The target is the copper-sensing transcriptional repressor CsoR from Ruegeria profundi. The site is almost entirely helical and rich in positively charged side chains, with some hydrophobic surface among them. The binder is a nanobody, numbered sequentially along its chain.

Target sequence: MTLDTRNSHPQISARLKRANGHLAKVIQMLDDQAPPADIAQQLFAVEKAIAIAKRVLIYDHIEHCLSPDGQSDSPDIESLKTITKYL

Starting nanobody: QVQLVETGGGLVQPGGSLKLSCAASGSISSFLEVGWYRQAPGKQRELVATMTSAGYTQSEDSVKGRFTISRDNAKNTVYLQMNSLKPEDTAVYYCNAESDSRPPLQYWGQGTQVTVSS

Co-folded model of the target and the binder:
């Protein structure tokens, strides 16, 4: 079980659910043979939405690790190095 | 640096309609997502509707079919058309925009009150 009890996970989940709904629309556009430029525009927006959800996750973890209220451990430098790799 | 200002709230009878406007001080086409949230007294702020930069919209189940988000890029304005209003729609409605920054930044308006009451 994760030790992260902050509210960020519900927000991240909601962002990913919205991106998933939009991705389903893009797949339907492909099945319907919509114009490629329209598909590309929609897919670009999906890609950006997923990227933001990822960055919210990473920045929230960074804030948690640097928070004065962090209970057991101040900055875990190795954890921060690992997660920031995915920015 | 970006300011969002909501207008159009007010008192309306059940079954009535309102159209909210959110004017932005910057180009709304540069945001990855814009949206409307609402907060009723004693409740948490909840999502109402969103629109991506590509125009894809989604709305909360409780307002589907009744509320429609739209935008006018030339006027830098986001709208929420609210039809078939119910007393449970009473809330302060907030405009929101999210930029593609690192870290991600959200901008919020001050809110506009919508009251549905006979």
């Amino acid at each position: 079980m994760t030790l992260d009890t902050r509210n960020s996970h519900p927000q991240i989940s909601a962002r990913l659910k919205r991106a998933n709904g939009h991705l389903a629309k893009v797949i339907q556009m492909l099945d319907d043979q919509a114009p490629p430029a329209d598909i590309a525009q929609q897919l670009f927006a999906v890609e950006k939405a997923i990227a933001i959800a990822k960055r919210v996750l990473i920045y929230d973890h960074i804030e948690h690790c640097l928070s004065p209220d962090g209970q057991s451990d101040s900055p875990d430098i190795e954890s921060l190095k690992t997660i920031t790799k995915y920015l | 640096q970006v300011q969002l200002v909501e207008t159009g709230g007010g008192l309306v009878q059940p079954g009535g309609s309102l159209k909210l406007s959110c004017a932005a001080s910057g180009s709304i086409s540069s945001f990855l997502e814009v949206g409307w949230y609402r907060q009723a007294p004693g409740k948490q702020r909840e999502l109402v509707a969103t629109m991506t930069s590509a125009g894809y919209t989604q709305s909360e189940d409780s307002v589907k079919g009744r509320f429609t988000i739209s935008r006018d890029n030339a006027k830098n304005t986001v709208y929420l058309q609210m039809n078939s209003l119910k007393p449970e729609d009473t809330a302060v409605y907030y405009c929101n925009a999210e930029s593609d920054s690192r870290p991600p930044l959200q901008y919020w308006g001050q809110g506009t009150q919508v009251t549905v009451s006979s």

All structures and changes in binding described here are computed predictions, and none has been checked by measurement. Each mutant is built on the incumbent, the best design so far, and compared with it. Edits always refer to the binder.

Weaker or stronger: the binder with E98I/P103L? In CDR3, E98 forms a salt bridge with target R15 and touches target I52, while P103 rests on target Y59.

Result: Far weaker, by prediction. No reliable binding pose emerges, so there are no new contacts to inspect, and either edit could be responsible.

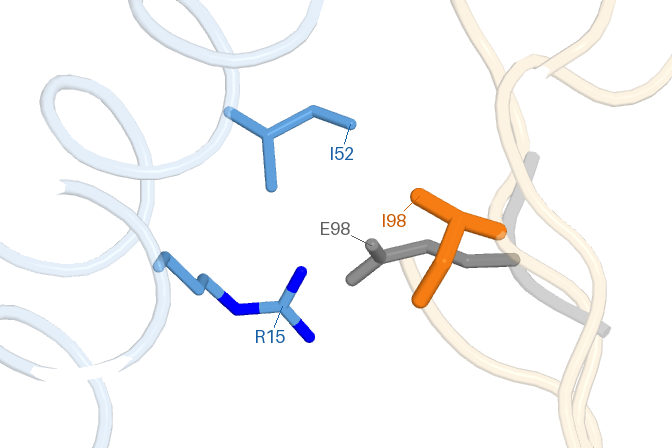
E98I near target R15 and I52, with the old side chain gray, the new one orange and target residues blue. Only one of the repeated predictions is pictured each time, with dashes for its possible hydrogen bonds; the text counts only contacts that most of the models share.

Does A54S bring about stronger binding than the incumbent's? A54, in CDR2, lies against target Q41 and Q42, and its backbone hydrogen-bonds to the latter.

Result: Yes, stronger binding is predicted, and A54S is carried forward. Serine keeps those contacts and adds a hydrogen bond to target Q42. Its hydroxyl probably satisfies the glutamine amide while taking little extra room.

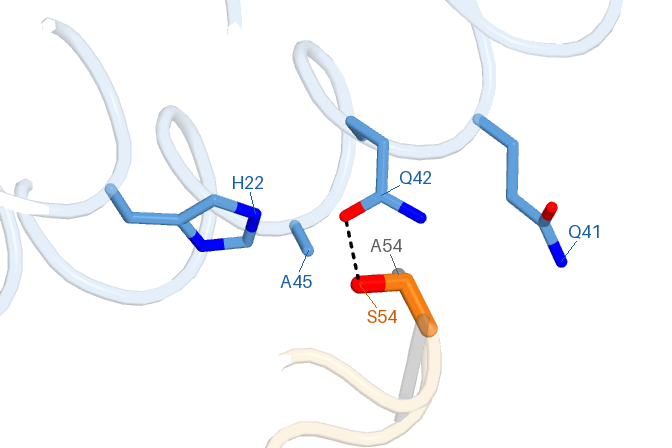
A54S with target H22, Q41, Q42 and A45.

Would T52Y strengthen the binder's grip? T52, in CDR2, sits against target H22.

Result: No, the predicted grip is much weaker, and the model cannot place the binder with confidence. The ring is probably too bulky for the space threonine occupies.

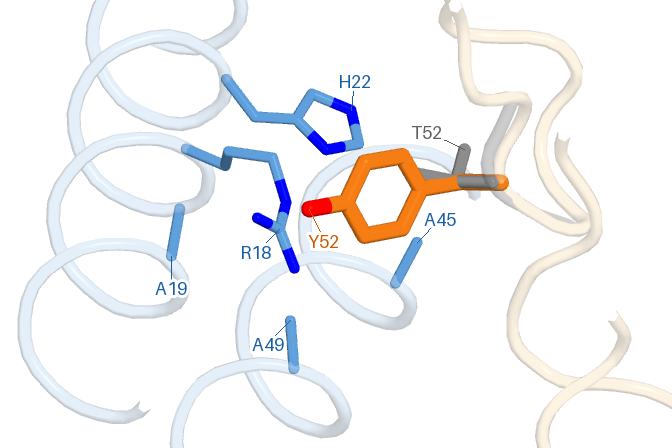
T52Y with target R18, H22, A45 and A49.

Evaluate T52W/S54H: better binder, worse binder, or equivalent? T52 contacts target H22, and S54 hydrogen-bonds to target Q42.

Result: A far worse binder is predicted, with no dependable pose. Tryptophan plausibly crowds the site as tyrosine seems to, though histidine may contribute.

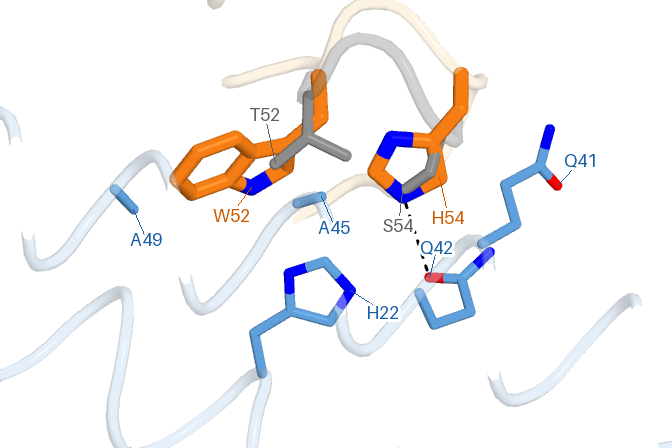
T52W/S54H with target H22, Q41, Q42 and A45.

Is the binder weaker or stronger with T52V/S101G? T52 leans on target H22, while S101, in CDR3, only grazes target R55.

Result: Stronger in the model, and both edits are kept. V52 lightly touches target H22 and A45, the G101 backbone hydrogen-bonds to target R55, and binder R102 gains contact with target Y59. Valine preserves threonine's size, and glycine may let the loop settle closer, but their contributions cannot be separated.

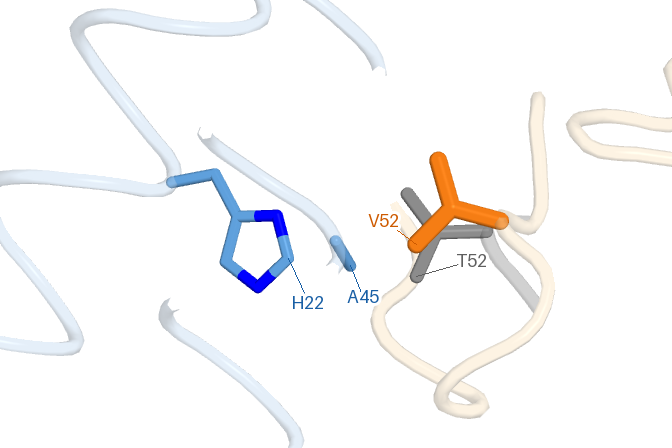
T52V with target H22 and A45.

Does T50I/R102L improve on the incumbent's binding? T50, in CDR2, brushes target R18. R102 lies along target R55 and Y59, close to the former's like charge.

Result: No, predicted binding weakens. I50 presses against target R18 and L102 retains both neighbours, but G101 loses its hydrogen bond and framework L47 leaves target R18. Those losses may outweigh any relief from charge repulsion.

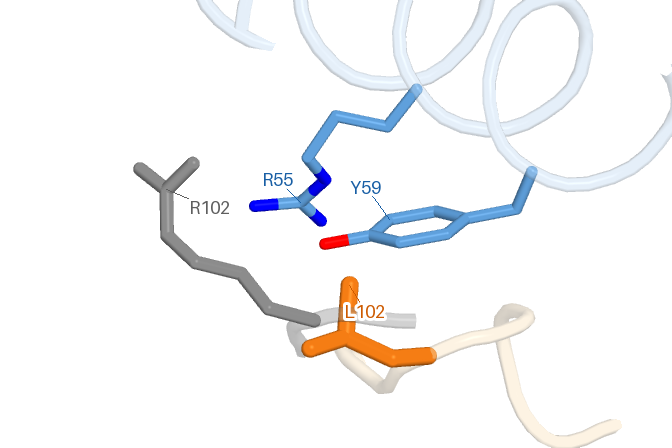
R102L with target R55 and Y59.

Would E98D tighten the binder's hold? E98 pairs with target R15.

Result: No, predicted binding stays roughly where it was. The shorter aspartate still makes the salt bridge, which may explain the tolerance, although binder L47 loses contact with target R18.

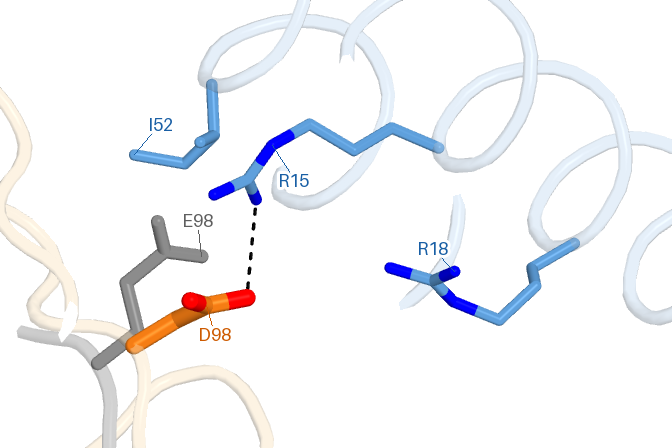
E98D with target R15, R18 and I52.

Is T50Y/Y56D a better, worse or equivalent binder? T50 hardly reaches target R18. Y56, in CDR2, lies against target H22 and K25 and hydrogen-bonds to the target's G21 backbone.

Result: Much worse, by prediction, with no trustworthy pose. Aspartate cannot replace a broad aromatic surface, and a ring at 50 may crowd the interface; either could explain the loss.

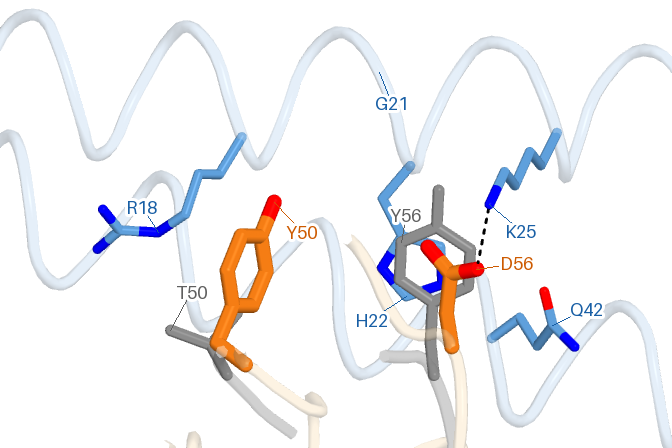
T50Y/Y56D with target R18, G21, H22 and K25.

Weaker or stronger: the binder with L105E? L105, in CDR3, has no lasting contact with the target.

Result: Neither, in the prediction. Glutamate finds no partner either, suggesting that negative charge does little unless it reaches the target's basic residues.

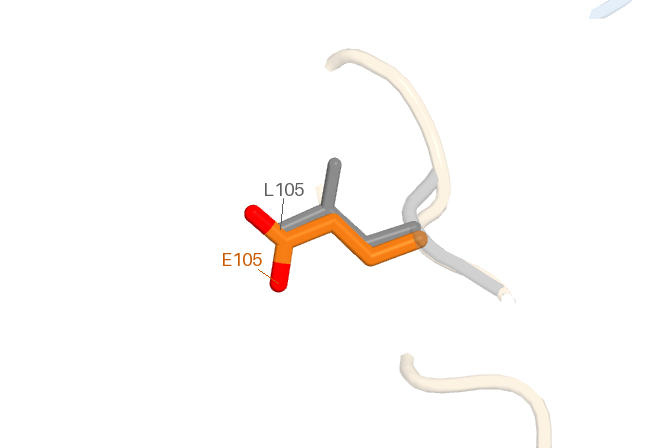
L105E, with no target residue close enough to draw.

Does S54E/P103A yield stronger binding? S54 touches target Q41 and hydrogen-bonds to target Q42, while P103 meets target Y59.

Result: No, binding is expected to weaken. E54 gains a salt bridge with target K48 but keeps only the backbone hydrogen bond to target Q42. A103 has no steady contact, and binder R102 slips off target R55. The new ion pair apparently cannot repay these losses.

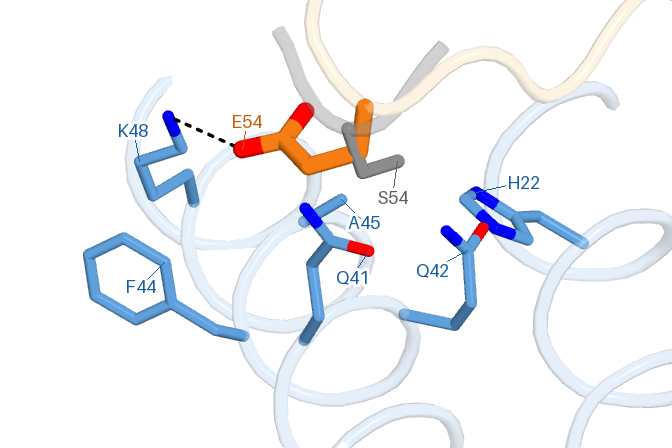
S54E with target Q41, Q42, A45 and K48.

Would V52Y/R102K strengthen the grip? V52 skims target H22 and A45, and R102 lies against target R55 and Y59.

Result: No, the modelled grip weakens greatly. Y52 contacts target H22 and K102 keeps both neighbours, so the contacts offer little explanation. Tyrosine is the likelier culprit, given its earlier showing alone.

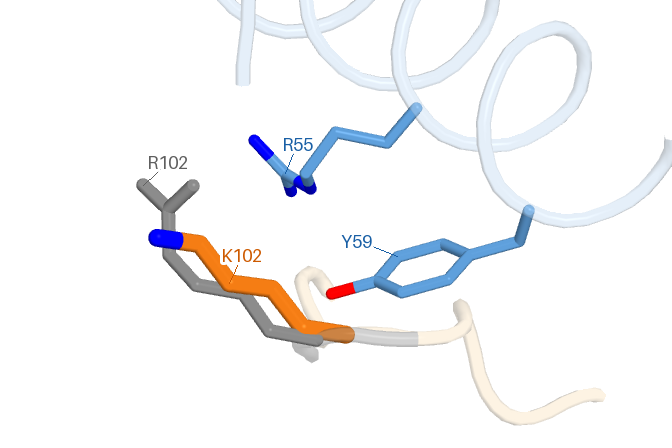
R102K with target R55 and Y59.

Evaluate E33I/D100E: better, worse, or equivalent? E33, in CDR1, forms a salt bridge with target R18, and D100, in CDR3, forms one with target R55.

Result: Far worse, as computed. E100 bridges target K48 and R55, but I33 offers target R18 only nonpolar contact. Binder L47 loses its contact with that arginine and binder Q58 its hydrogen bond to the arginine's backbone. Removing the arginine's charge partner is a plausible cause, though untested alone.

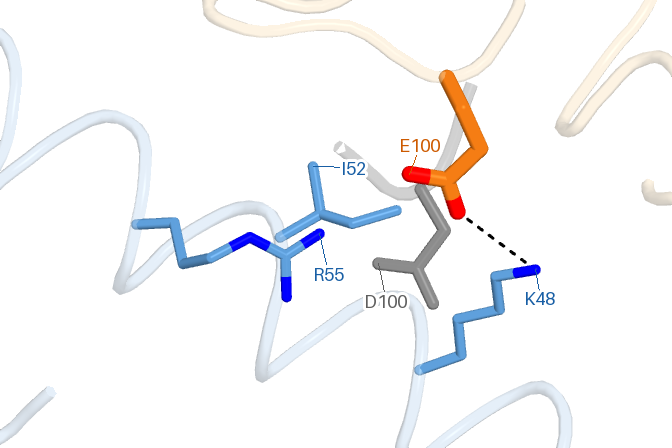
D100E with target K48, I52 and R55.

Is binding weaker or stronger with S54D/Y56N? S54 hydrogen-bonds to target Q42, while Y56 covers target H22 and K25.

Result: Much weaker in the model, which finds no convincing pose. Both replacements can form hydrogen bonds, but they probably cannot reproduce serine's fit and tyrosine's flat surface.

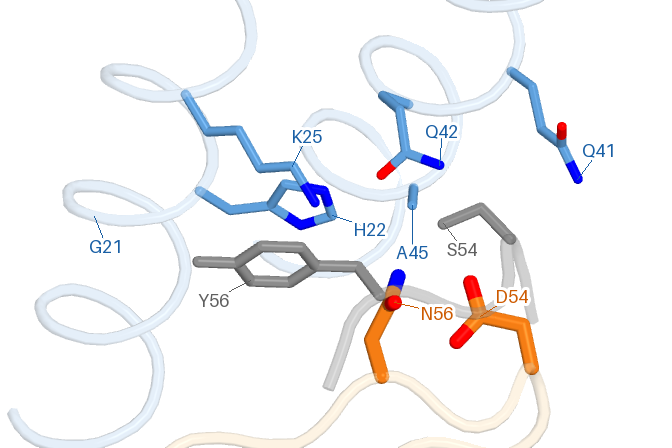
S54D/Y56N with target H22, K25, Q41 and Q42.

Does S54R/Y56A bind more strongly than the incumbent? Again the starting contacts are S54 with target Q41 and Q42, and Y56 with target G21, H22 and K25.

Result: No, predicted binding falls sharply and the pose is uncertain. Every mutant lacking Y56 fares this way, suggesting that the ring matters, although each carries a second edit.

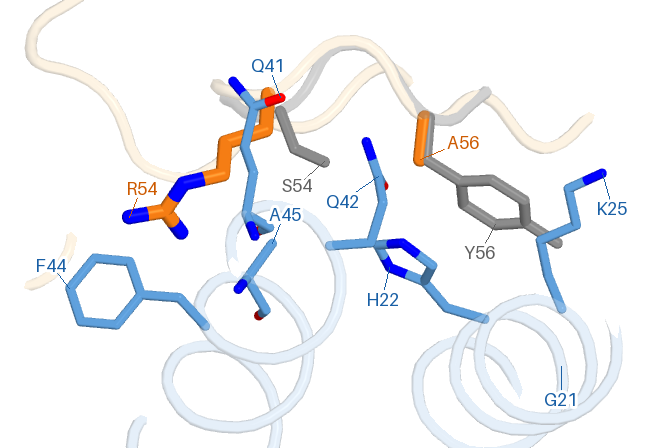
S54R/Y56A laid onto the incumbent's pose, with target H22, K25, Q41 and Q42.

Would S99F give the binder a firmer grip? S99, in CDR3, makes only glancing contact with target I52.

Result: No, the computed grip is about the same. Phenylalanine makes no steady contact, so its hydrophobic surface probably goes unused.

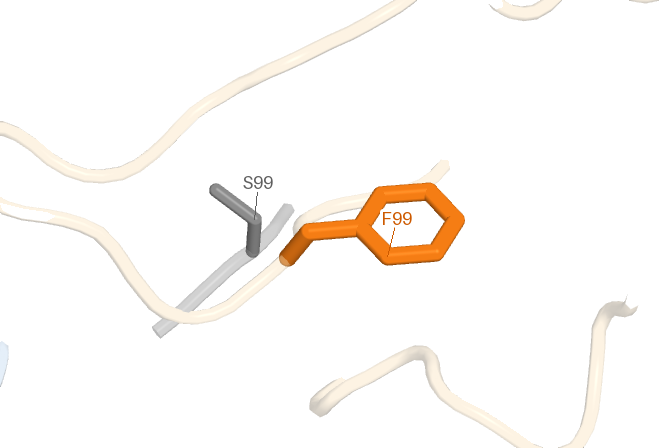
S99F, with no target residue close enough to draw.

Evaluate L32Y/E98M: better binder, worse binder, or equivalent? L32, in CDR1, rests on target K48 and I52, and E98 pairs with target R15.

Result: A better binder is predicted, and both edits are carried forward. Y32 keeps leucine's contacts, reaches target A49 and hydrogen-bonds to the target's A45 backbone. M98 lies against target R15 and I52, while binder E33 takes over the salt bridge to target R15. Binder T50 and D100 gain packing, though S54 loses some and Y56 loses its hydrogen bond. The pair probably covers the nonpolar patch more fully without leaving target R15 unpaired; neither edit is tested alone.

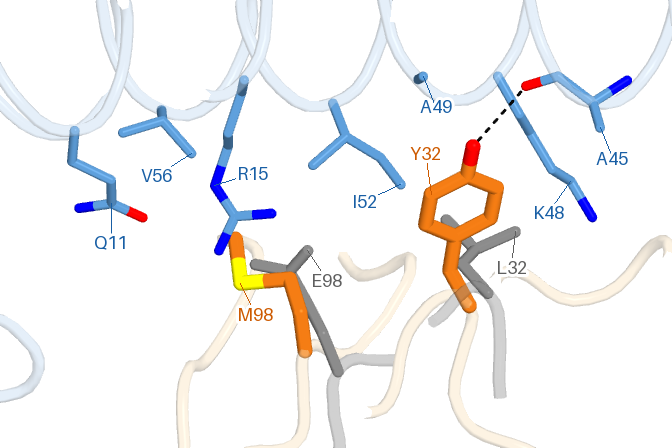
L32Y/E98M with target R15, A45, K48, A49 and I52.

Weaker or stronger: the binder with Y32I/E33W? Y32 spans target A45, K48, A49 and I52, and E33 bridges target R15 and R18.

Result: Far weaker, by prediction, with no settled pose. Isoleucine lacks the hydroxyl and tryptophan the charge, so the pair likely removes important polar anchors.

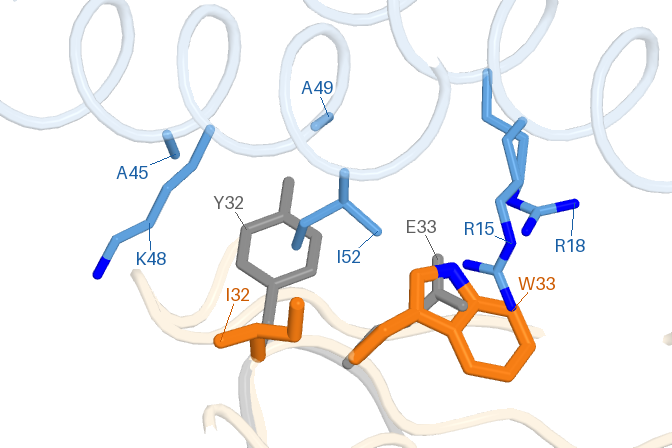
Y32I/E33W laid onto the incumbent's pose, with target R15, R18, A45 and I52.

Does V52L bring about stronger binding? V52 just reaches target H22 and A45.

Result: No, modelled binding weakens greatly. L52 still grazes target H22, but binder Y32 loses its hydrogen bond, S54 its backbone hydrogen bond and T50 its packing. Even one extra carbon, with different branching, seems to displace the neighbours. Light contact need not mean spare room.

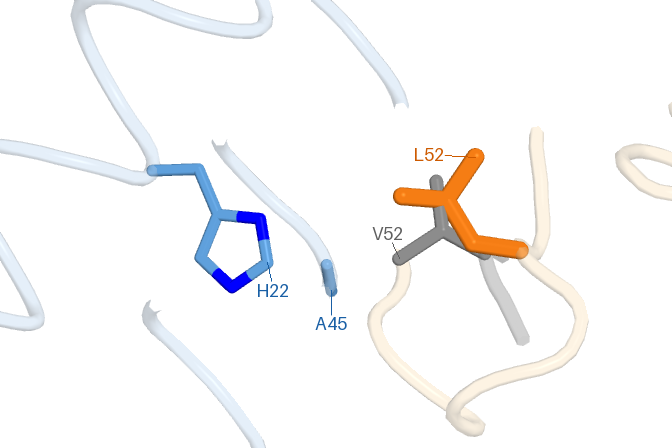
V52L with target H22 and A45.

Would P103G strengthen the binder's hold? P103 sits against target Y59.

Result: No, the predicted hold is far weaker. Glycine makes no steady contact. Binder S54 regains packing, but Y32 loses its hydrogen bond and T50 and D100 lose contacts. Proline probably both covers the target's ring and braces CDR3, consistent with the losses in the leucine and alanine mutants.

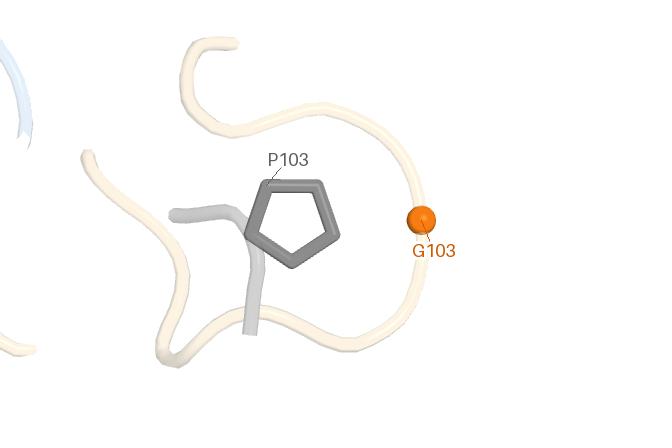
P103G, with the incumbent laid onto the new pose and no target residue close enough to draw.

The best design overall carries L32Y/T52V/A54S/E98M/S101G. It is predicted to bind far better than the starting nanobody, with a confidently modelled interface.

Final nanobody: QVQLVETGGGLVQPGGSLKLSCAASGSISSFYEVGWYRQAPGKQRELVATMVSSGYTQSEDSVKGRFTISRDNAKNTVYLQMNSLKPEDTAVYYCNAMSDGRPPLQYWGQGTQVTVSS

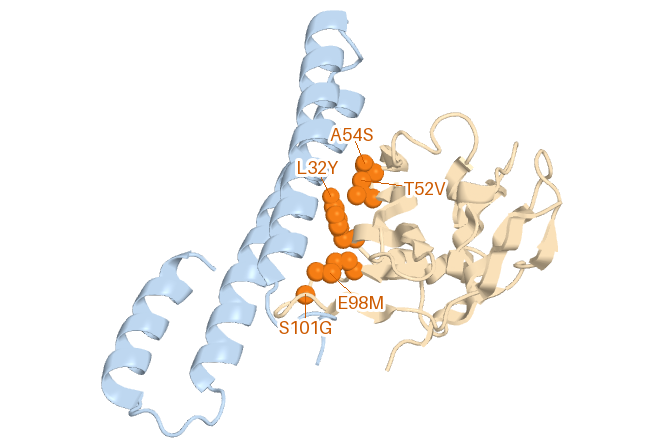
The final complex, with the target pale blue, the binder pale orange and side chains that differ from the start as orange spheres.

Against this target, the predictions favor well-placed acids around a covered hydrophobic patch. Binder E33 pairs with target R15 and R18, and binder D100 with target K48 and R55. Binder Y32, M98 and P104 surround target I52, with the tyrosine also bonding to the target's backbone. Position 98 can do without its acid, at least as methionine alongside Y32.

In CDR2, they favor a small, beta-branched residue at 52, serine at 54 to hydrogen-bond with target Q42, and tyrosine at 56 against target H22 and K25. In CDR3, they favor proline at 103 against target Y59, and the best design has glycine at 101 and arginine at 102 beside target R55.

The predictions argue against enlarging binder position 52 or replacing P103, and, on evidence from paired edits, against giving up E33 or Y56. Added bulk at 99 or charge at 105 reaches no partner and brings no predicted gain.